Side-chain preferences of a nanobody against a YciI-like protein

An arginine projected from a helix in the middle of the site on the target, a YciI-like protein from Salegentibacter, with small alanines nearby and a strand alongside. The binder was a 121-residue nanobody, numbered sequentially along its chain. All structures and binding outcomes were computed, and none was checked by experiment.

Target sequence: MNYFILKYSLIPTYMEERGKYRDEHLKLAKDYAERGLLVIGGALADPADEAILVFKTESEKEVAEFARKDPYVQNGLIAKTEIRKWNVVIGNCFEG

Starting nanobody: QVQLVETGGGLVQPGGSLRLSCAASGFLSPEAAMGWARQVPGKGLEWVSYIYGDGDTKYQDSVKGRFTISRDNAKSTVYLQMNSLKPEDTAVYYCATLQYNPEKRTVEFSWGQGTQVTVSS

The predicted pose of the binder on its target:
């Protein structure tokens, strides 16, 4: 198991447009969280121009699958995705 | 780069059927999602249906029960069978893929040029 960051760059109108897709997006995120794959996620504030999602998965492939199934990505609310492996050293969610 | 070519659009009467095809050339991973979006006149682009690498499908509520998406991985082709067509289905239909690019570390769209579907008496 490895840690990964999925970063979304949000389009300027994200807060106005997300409502149509928010329930499906949260259902996907909750499914991954219940499976122990999504550790924590959320949008930045003031401005809400990025979202950060932290995953604990075998590989970046599972993170890419989340993004491919995300209605926010499918419907153009995400200008750019970025997936990076994260060498976690310290924190309450770390068991190593 | 993957290139996408749509075929199968045209003029059809309400209640009729069309089958859209989209052939991918270049590299398309088996994990890629493939699907269809449409540009309805006077409205923005909206997704219609996707089929994922694991075979799961999704449909916009307005097309459920009327449209069926399928894929042939050997031909790198996605299909949209459109039955019981309505004037509201009139749009340019675009083929799309969502594919992970490991060199750029991003999930990227690729889009076709579109095929016109017109449903009119």
């Amino acid at each position: 198991m490895n840690y990964f960051i999925l970063k979304y760059s949000l389009i300027p109108t994200y807060m106005e447009e997300r409502g149509k897709y928010r329930d499906e997006h949260l259902k996907l995120a909750k499914d991954y969280a219940e499976r122990g794959l999504l550790v924590i996620g959320g949008a930045l504030a003031d401005p809400a121009d990025e979202a950060i999602l932290v995953f604990k998965t075998e590989s970046e492939k599972e993170v890419a699958e989340f993004a491919r199934k995300d209605p926010y990505v499918q419907n153009g609310l995400i200008a750019k995705t970025e997936i990076r492996k994260w060498n976690v050293v310290i924190g309450n969610c770390f068991e190593g | 780069q993957v290139q996408l070519v749509e075929t199968g659009g045209g003029l059809v009467q309400p209640g009729g059927s069309l089958r859209l095809s989209c052939a991918a050339s270049g590299f398309l991973s088996p994990e890629a999602a493939m699907g269809w979006a449409r540009q309805v006149p006077g409205k923005g682009l909206e997704w219609v249906s996707y089929i994922y690498g694991d075979g799961d499908t999704k449909y916009q509520d307005s097309v459920k029960g009327r449209f069926t998406i399928s894929r042939d991985n050997a031909k790198s082709t996605v299909y949209l069978q459109m039955n019981s067509l309505k004037p509201e289905d009139t749009a340019v239909y675009y083929c799309a893929t969502l594919q992970y690019n490991p060199e750029k570390r991003t999930v990227e769209f690729s889009w076709g040029q579109g095929t016109q579907v017109t449903v009119s008496s």

Initially, the binder's CDR1 and CDR2 faced the target's Arg68, Lys69 and Gln74, while CDR3 spanned the helix and the strand bearing Thr81 and Ile83. Each step mutated the best binder so far, called the reference, and was compared with it.

Step 1, D54L with V107I, gave poorer predicted binding. In CDR2, leucine lost the salt bridge from Asp54 to target Lys69. In CDR3, isoleucine kept valine's packing on target Ala64 and Ala67 and added Thr81, so the missing charge pair was the likelier cause.

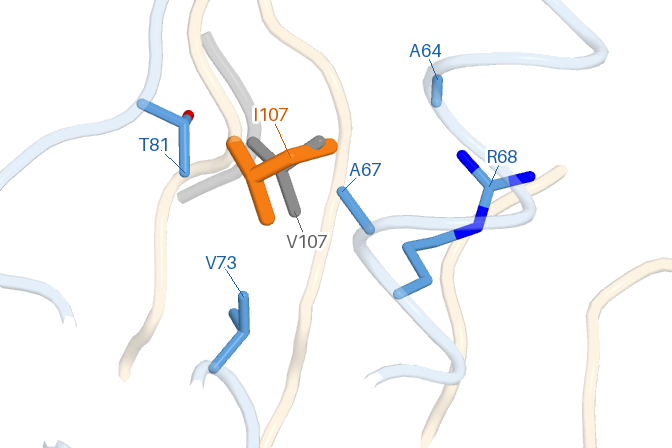
V107I near target Ala64, Ala67 and Thr81, with the old side chain gray, the new one orange and target residues blue. Each close-up shows one of several predicted models, with close polar atoms joined by dashes; a bond that most other predictions lack is treated as absent in the text.

With Y52R and L98D in step 2, the binder was expected to bind much less strongly. No reliable pose emerged. Tyr52 in CDR2 had packed on target Lys69 and hydrogen-bonded to Gln74, and Leu98 in CDR3 had packed on Arg68. Charged replacements probably suited this packing poorly.

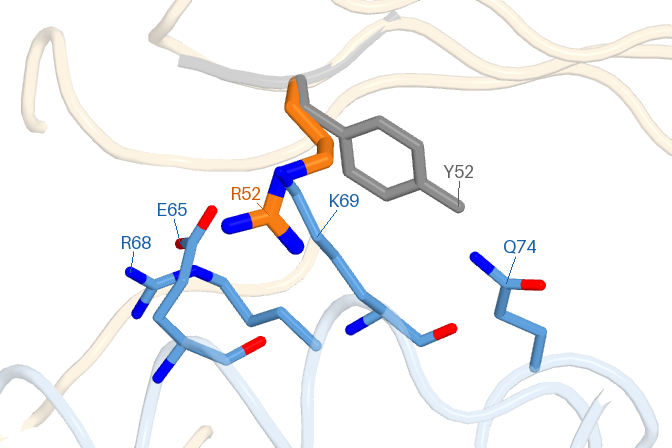
Y52R, laid onto the earlier pose, near target Arg68, Lys69 and Gln74.

Step 3, Y52L with L98F, brought a large predicted affinity loss. The complex again could not be placed confidently. Both replacements were hydrophobic, suggesting that shape or the tyrosine's hydrogen bond also mattered.

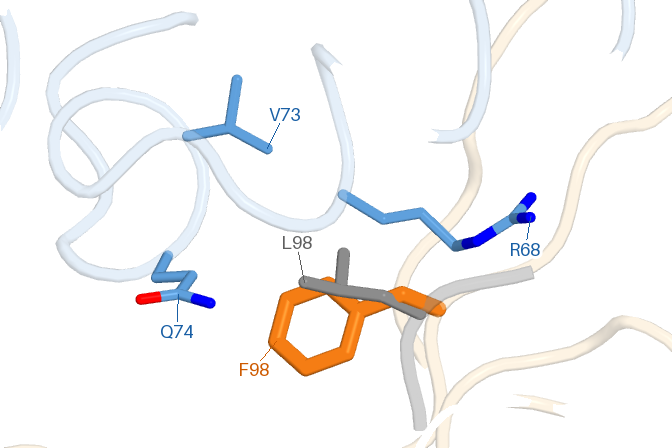
L98F near target Arg68, Val73 and Gln74.

The result of D54K in step 4 was poorer predicted binding. Aspartate had paired with target Lys69 despite lying near the like-charged Glu65, whereas lysine found no steady partner. The salt bridge apparently outweighed that repulsion.

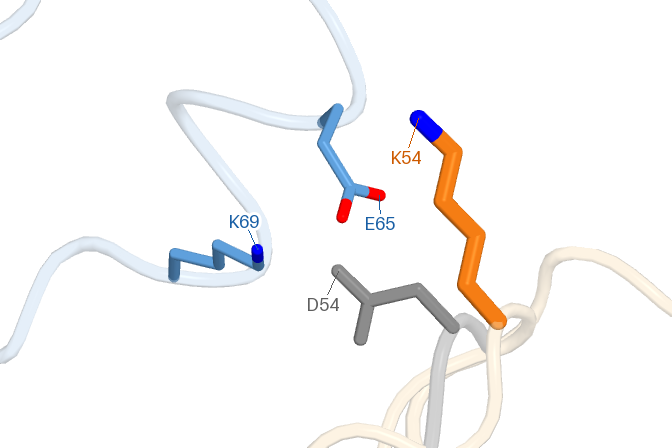
D54K near target Glu65 and Lys69.

Given A33P in step 5, the binder was modelled to bind far less strongly. Proline in CDR1 packed on target Arg68, which alanine had only grazed, but binder Glu31 lost its backbone hydrogen bond to that arginine. The rigid ring may have distorted the loop.

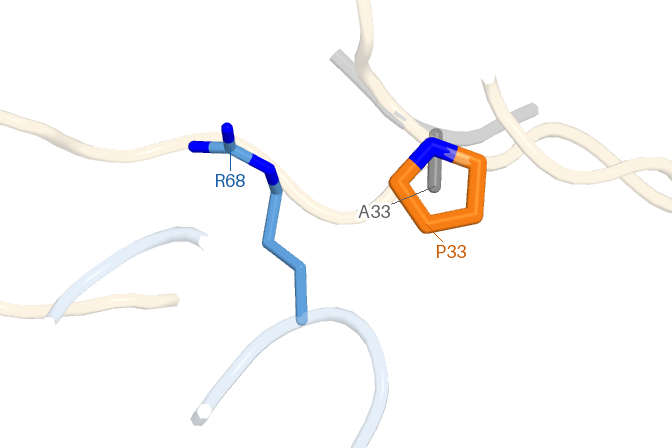
A33P beside target Arg68.

Step 6 combined E31M and Y100M, for a large predicted affinity loss. Met31 kept the backbone bond to target Arg68. In CDR3, Met100 retained tyrosine's packing on target Ala64 and Ile83 but not Glu60. Losing either the broad ring or the acidic side chain could have been responsible.

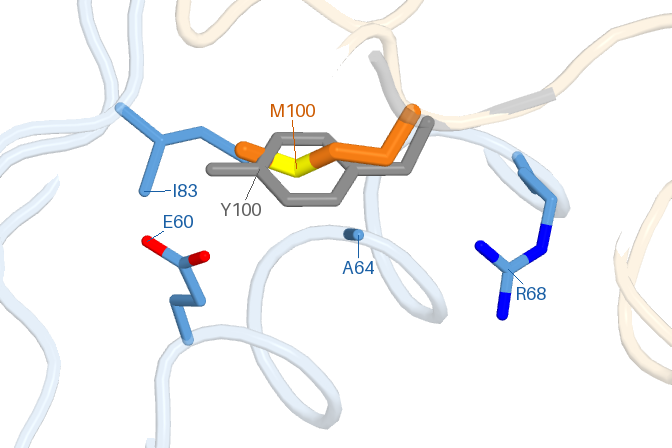
Y100M near target Glu60, Ala64 and Ile83.

Y100F with F109W, in step 7, left predicted binding about the same, and the reference stood. Phe100 reproduced the tyrosine's packing, suggesting that the ring mattered more than the hydroxyl. Later in CDR3, Trp109 kept phenylalanine's contact with target Gln74 but lost Val73.

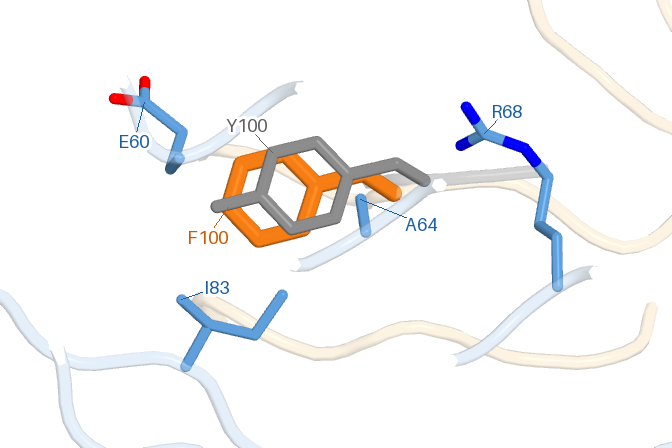
Y100F near target Glu60, Ala64 and Ile83.

Carrying V107F in step 8, the binder was expected to bind much less strongly. It had no dependable pose. Valine had fitted against target Ala64 and Ala67, with its backbone bonded to Thr81, and that space was probably too shallow for a ring.

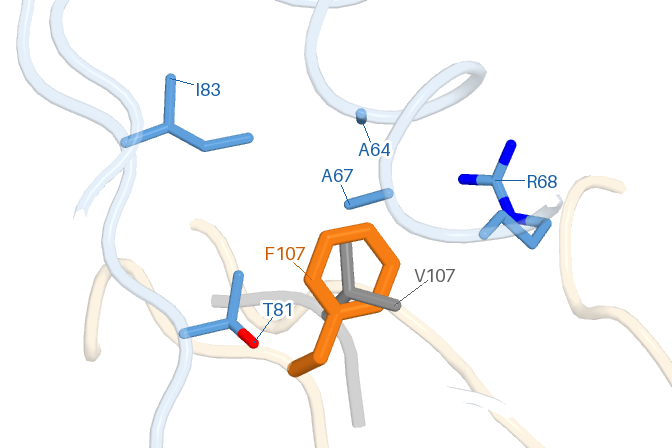
V107F near target Ala64, Ala67 and Thr81.

Step 9, P102Y with T106S, produced a predicted affinity gain, and both CDR3 mutations entered the reference. Proline had made no steady contact, whereas Tyr102 packed on target Glu60, to which binder Tyr100 now hydrogen-bonded. Ser106 preserved threonine's hydrogen bonds to target Thr81 and its backbone. The added Glu60 contacts plausibly helped, although neither mutation was isolated.

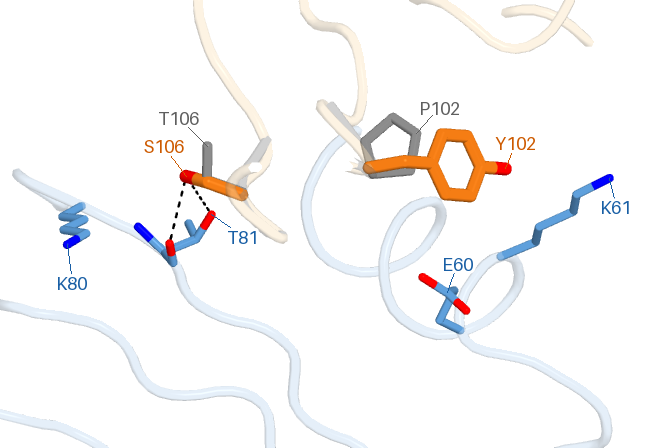
T106S and P102Y near target Glu60, Lys61, Lys80 and Thr81.

For S106N in step 10, the outcome was poorer predicted binding. Asparagine lost the hydrogen bonds to target Thr81 and scarcely reached it. A short hydroxyl side chain, serine or threonine, seemed better matched to the strand.

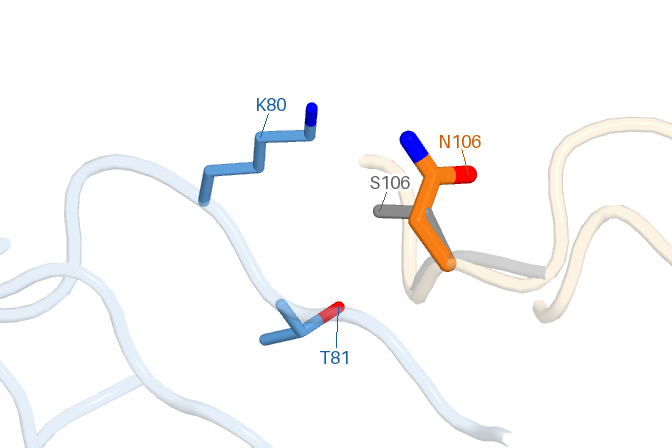
S106N near target Lys80 and Thr81.

With R105G and S106T in step 11, the binder was computed to bind far less strongly. Its pose became uncertain. Arg105 in CDR3 had paired backbone to backbone with target Ile83 and packed on Arg84 despite their like charges. Threonine had been tolerated at 106, so flexible glycine was the likelier culprit.

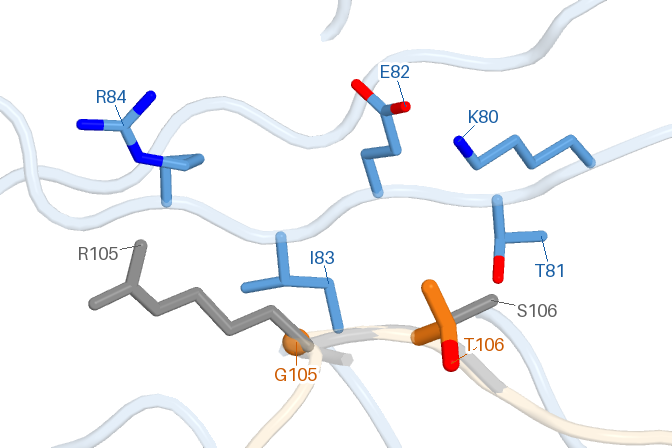
R105G and S106T along target Lys80 to Arg84.

Step 12, A32L with Y52Q, led to a predicted affinity loss. Leu32 in CDR1 packed on target Arg68, which alanine had barely met, but binder Glu31 lost its backbone bond there. Gln52 kept the hydrogen bond to target Gln74 without packing on Lys69, and the salt bridge from binder Asp54 disappeared. The hydrogen bond alone seemed a poor substitute for a ring.

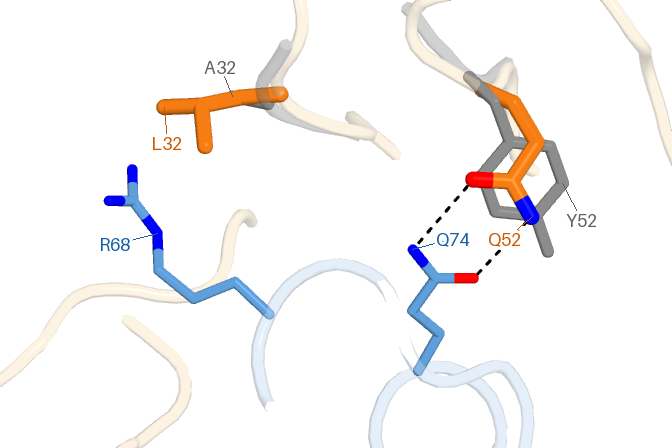
Y52Q and A32L near target Arg68 and Gln74, with the old binder laid onto the new pose.

A32E with V107L, in step 13, meant poorer predicted binding. Glu32, like alanine, only brushed target Arg68. Leu107 exchanged packing on target Ala64 for Arg68, and binder Ser106 lost its bonds to Thr81, suggesting that the longer side chain displaced the loop.

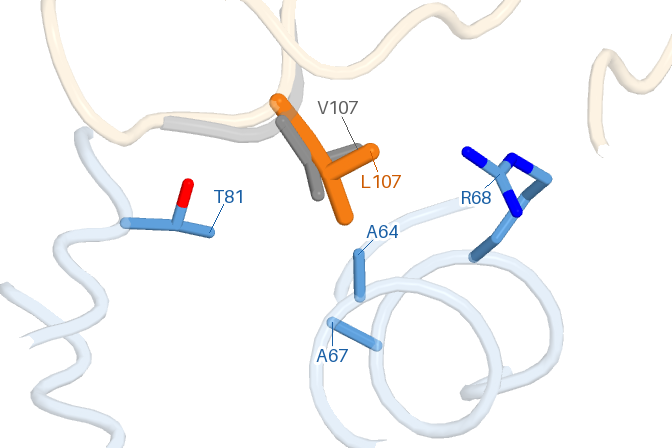
V107L near target Ala64, Ala67, Arg68 and Thr81.

Given Y52W and F109K in step 14, the binder was expected to bind more strongly, and both were carried forward. Trp52 packed on target Arg68, Lys69 and Gln74, and hydrogen-bonded to the Arg68 backbone rather than to Gln74. An indole suits the long aliphatic stems of basic residues and supplies an NH donor. Lys109 traded phenylalanine's packing for a hydrogen bond to the target Gln74 backbone. Their contributions were not separated.

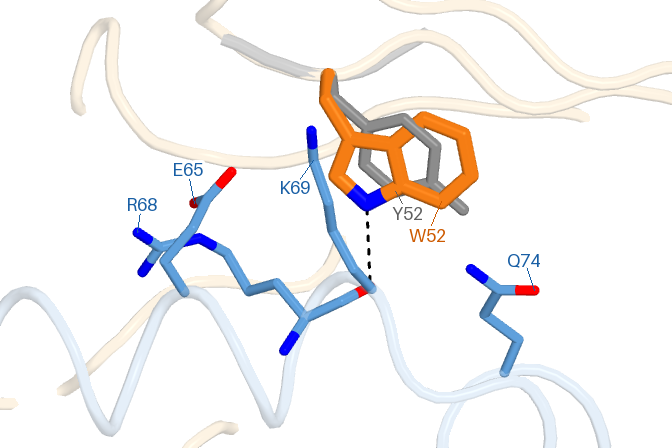
Y52W near target Arg68, Lys69 and Gln74.

Step 15, L98Y with V107I, caused a large predicted affinity loss. Tyr98 kept contact with target Val73 and Gln74 and bonded to the Gln74 backbone, but left Arg68. Ile107 again added packing on target Thr81. Binder Ser106 and Lys109 lost their hydrogen bonds, perhaps because the extra bulk crowded CDR3.

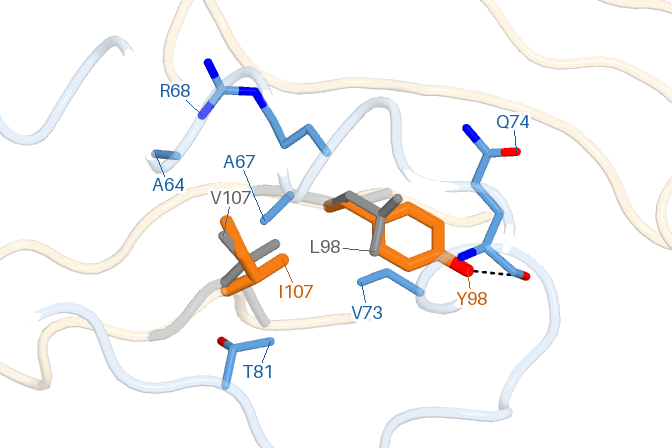
V107I and L98Y near target Ala67, Arg68, Gln74 and Thr81.

The result of Y50L in step 16 was improved predicted binding, and it joined the reference. By then Tyr50 in CDR2 made little contact with target Gln74. Leucine packed on it, as did the binder's framework Trp47, which also bonded to its backbone. Some contacts elsewhere lapsed, but the smaller side chain apparently let Gln74 settle against the framework.

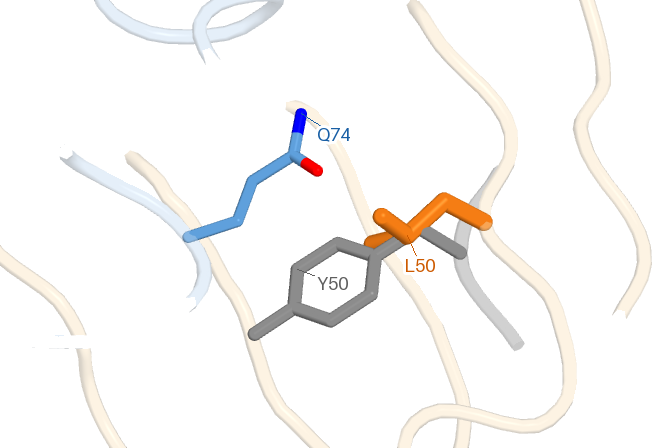
Y50L beside target Gln74.

With L50A and S106N in step 17, the binder was modelled to bind less strongly. Alanine appeared too short to hold target Gln74, and Asn106 again lost the bonds to target Thr81. S106N had been unfavorable alone, so the cost of L50A remained uncertain.

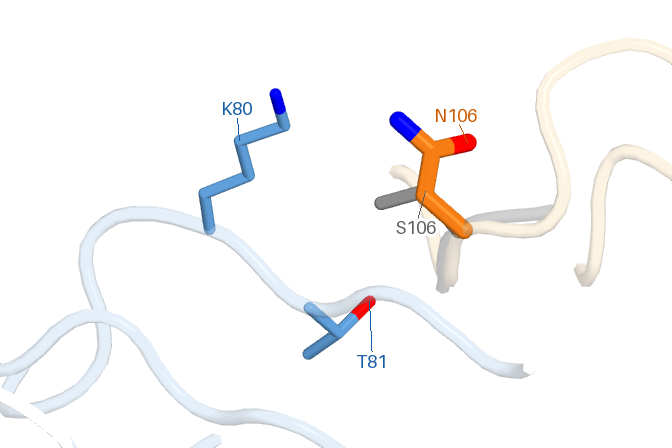
S106N near target Lys80 and Thr81.

Step 18, L98Q with K109I, gave a large predicted affinity loss. Polar Gln98 only skimmed target Arg68, where leucine had packed, and Ile109 could not replace lysine's bond to the target Gln74 backbone. Binder Arg105 also lost its pairing with target Ile83, suggesting a wider shift of CDR3.

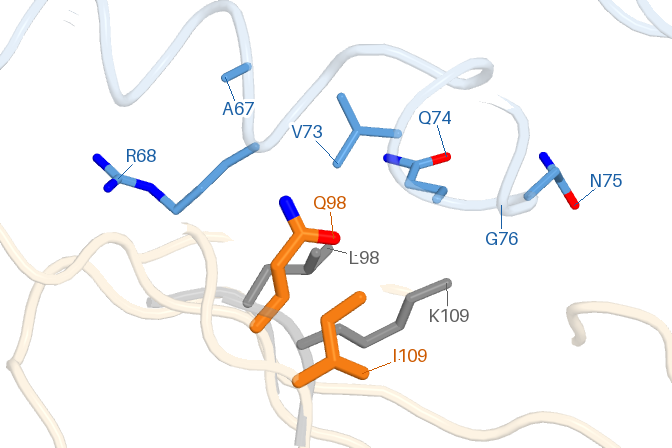
L98Q and K109I near target Arg68, Val73 and Gln74.

For V107W in step 19, the outcome was much poorer predicted binding. Tryptophan left target Ala64 and spread over Ala67, Arg68, Val73 and Thr81, while binder Trp47 and Leu50 lost Gln74. The large ring probably wedged the surfaces apart.

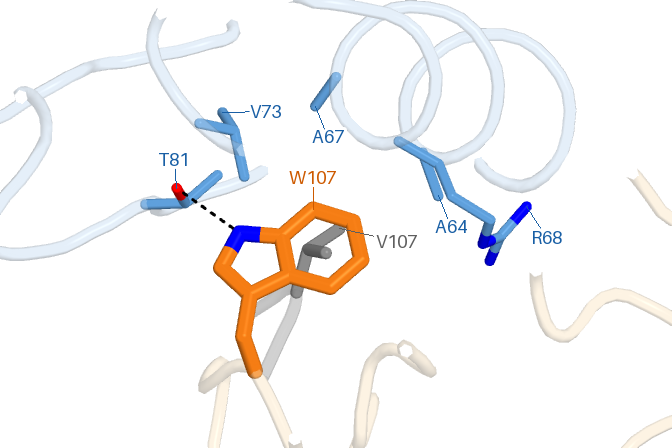
V107W near target Ala64, Ala67, Arg68, Val73 and Thr81.

The best design was the reference from step 16, carrying Y50L, Y52W, P102Y, T106S and F109K. Its interface was confidently modelled, and its predicted binding far exceeded that of the start.

Final nanobody: QVQLVETGGGLVQPGGSLRLSCAASGFLSPEAAMGWARQVPGKGLEWVSLIWGDGDTKYQDSVKGRFTISRDNAKSTVYLQMNSLKPEDTAVYYCATLQYNYEKRSVEKSWGQGTQVTVSS

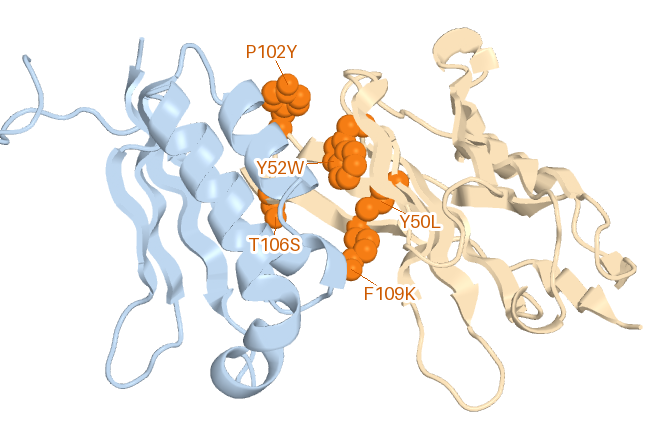
The final complex, with the target pale blue, the binder pale orange and side chains that differ from the start as orange spheres.

Overall, the predictions favored an aromatic ring at binder position 52, tryptophan in the best design, over target Arg68 and Lys69, with Asp54 and Asp56 pairing with that lysine. Target Gln74 was best served by Leu50 beside Trp47, with Lys109 bonding to its backbone. In CDR3, they favored leucine at 98 against target Arg68, rings at 100 and 102 near Glu60, and compact valine at 107 against Ala64 and Ala67. Along the target strand, they favored Arg105 paired with Ile83 and a small hydroxyl at 106 for Thr81.

The changes to avoid, some seen only in pairs, were extra bulk at 107, aromatic or polar residues at 98, loss of the ring at 52 or 100, loss of the acid at 54, proline at 33, glycine at 105 and asparagine at 106. Added packing tended to help predicted binding only when the hydrogen bonds to the target strand and the salt bridges to Lys69 survived.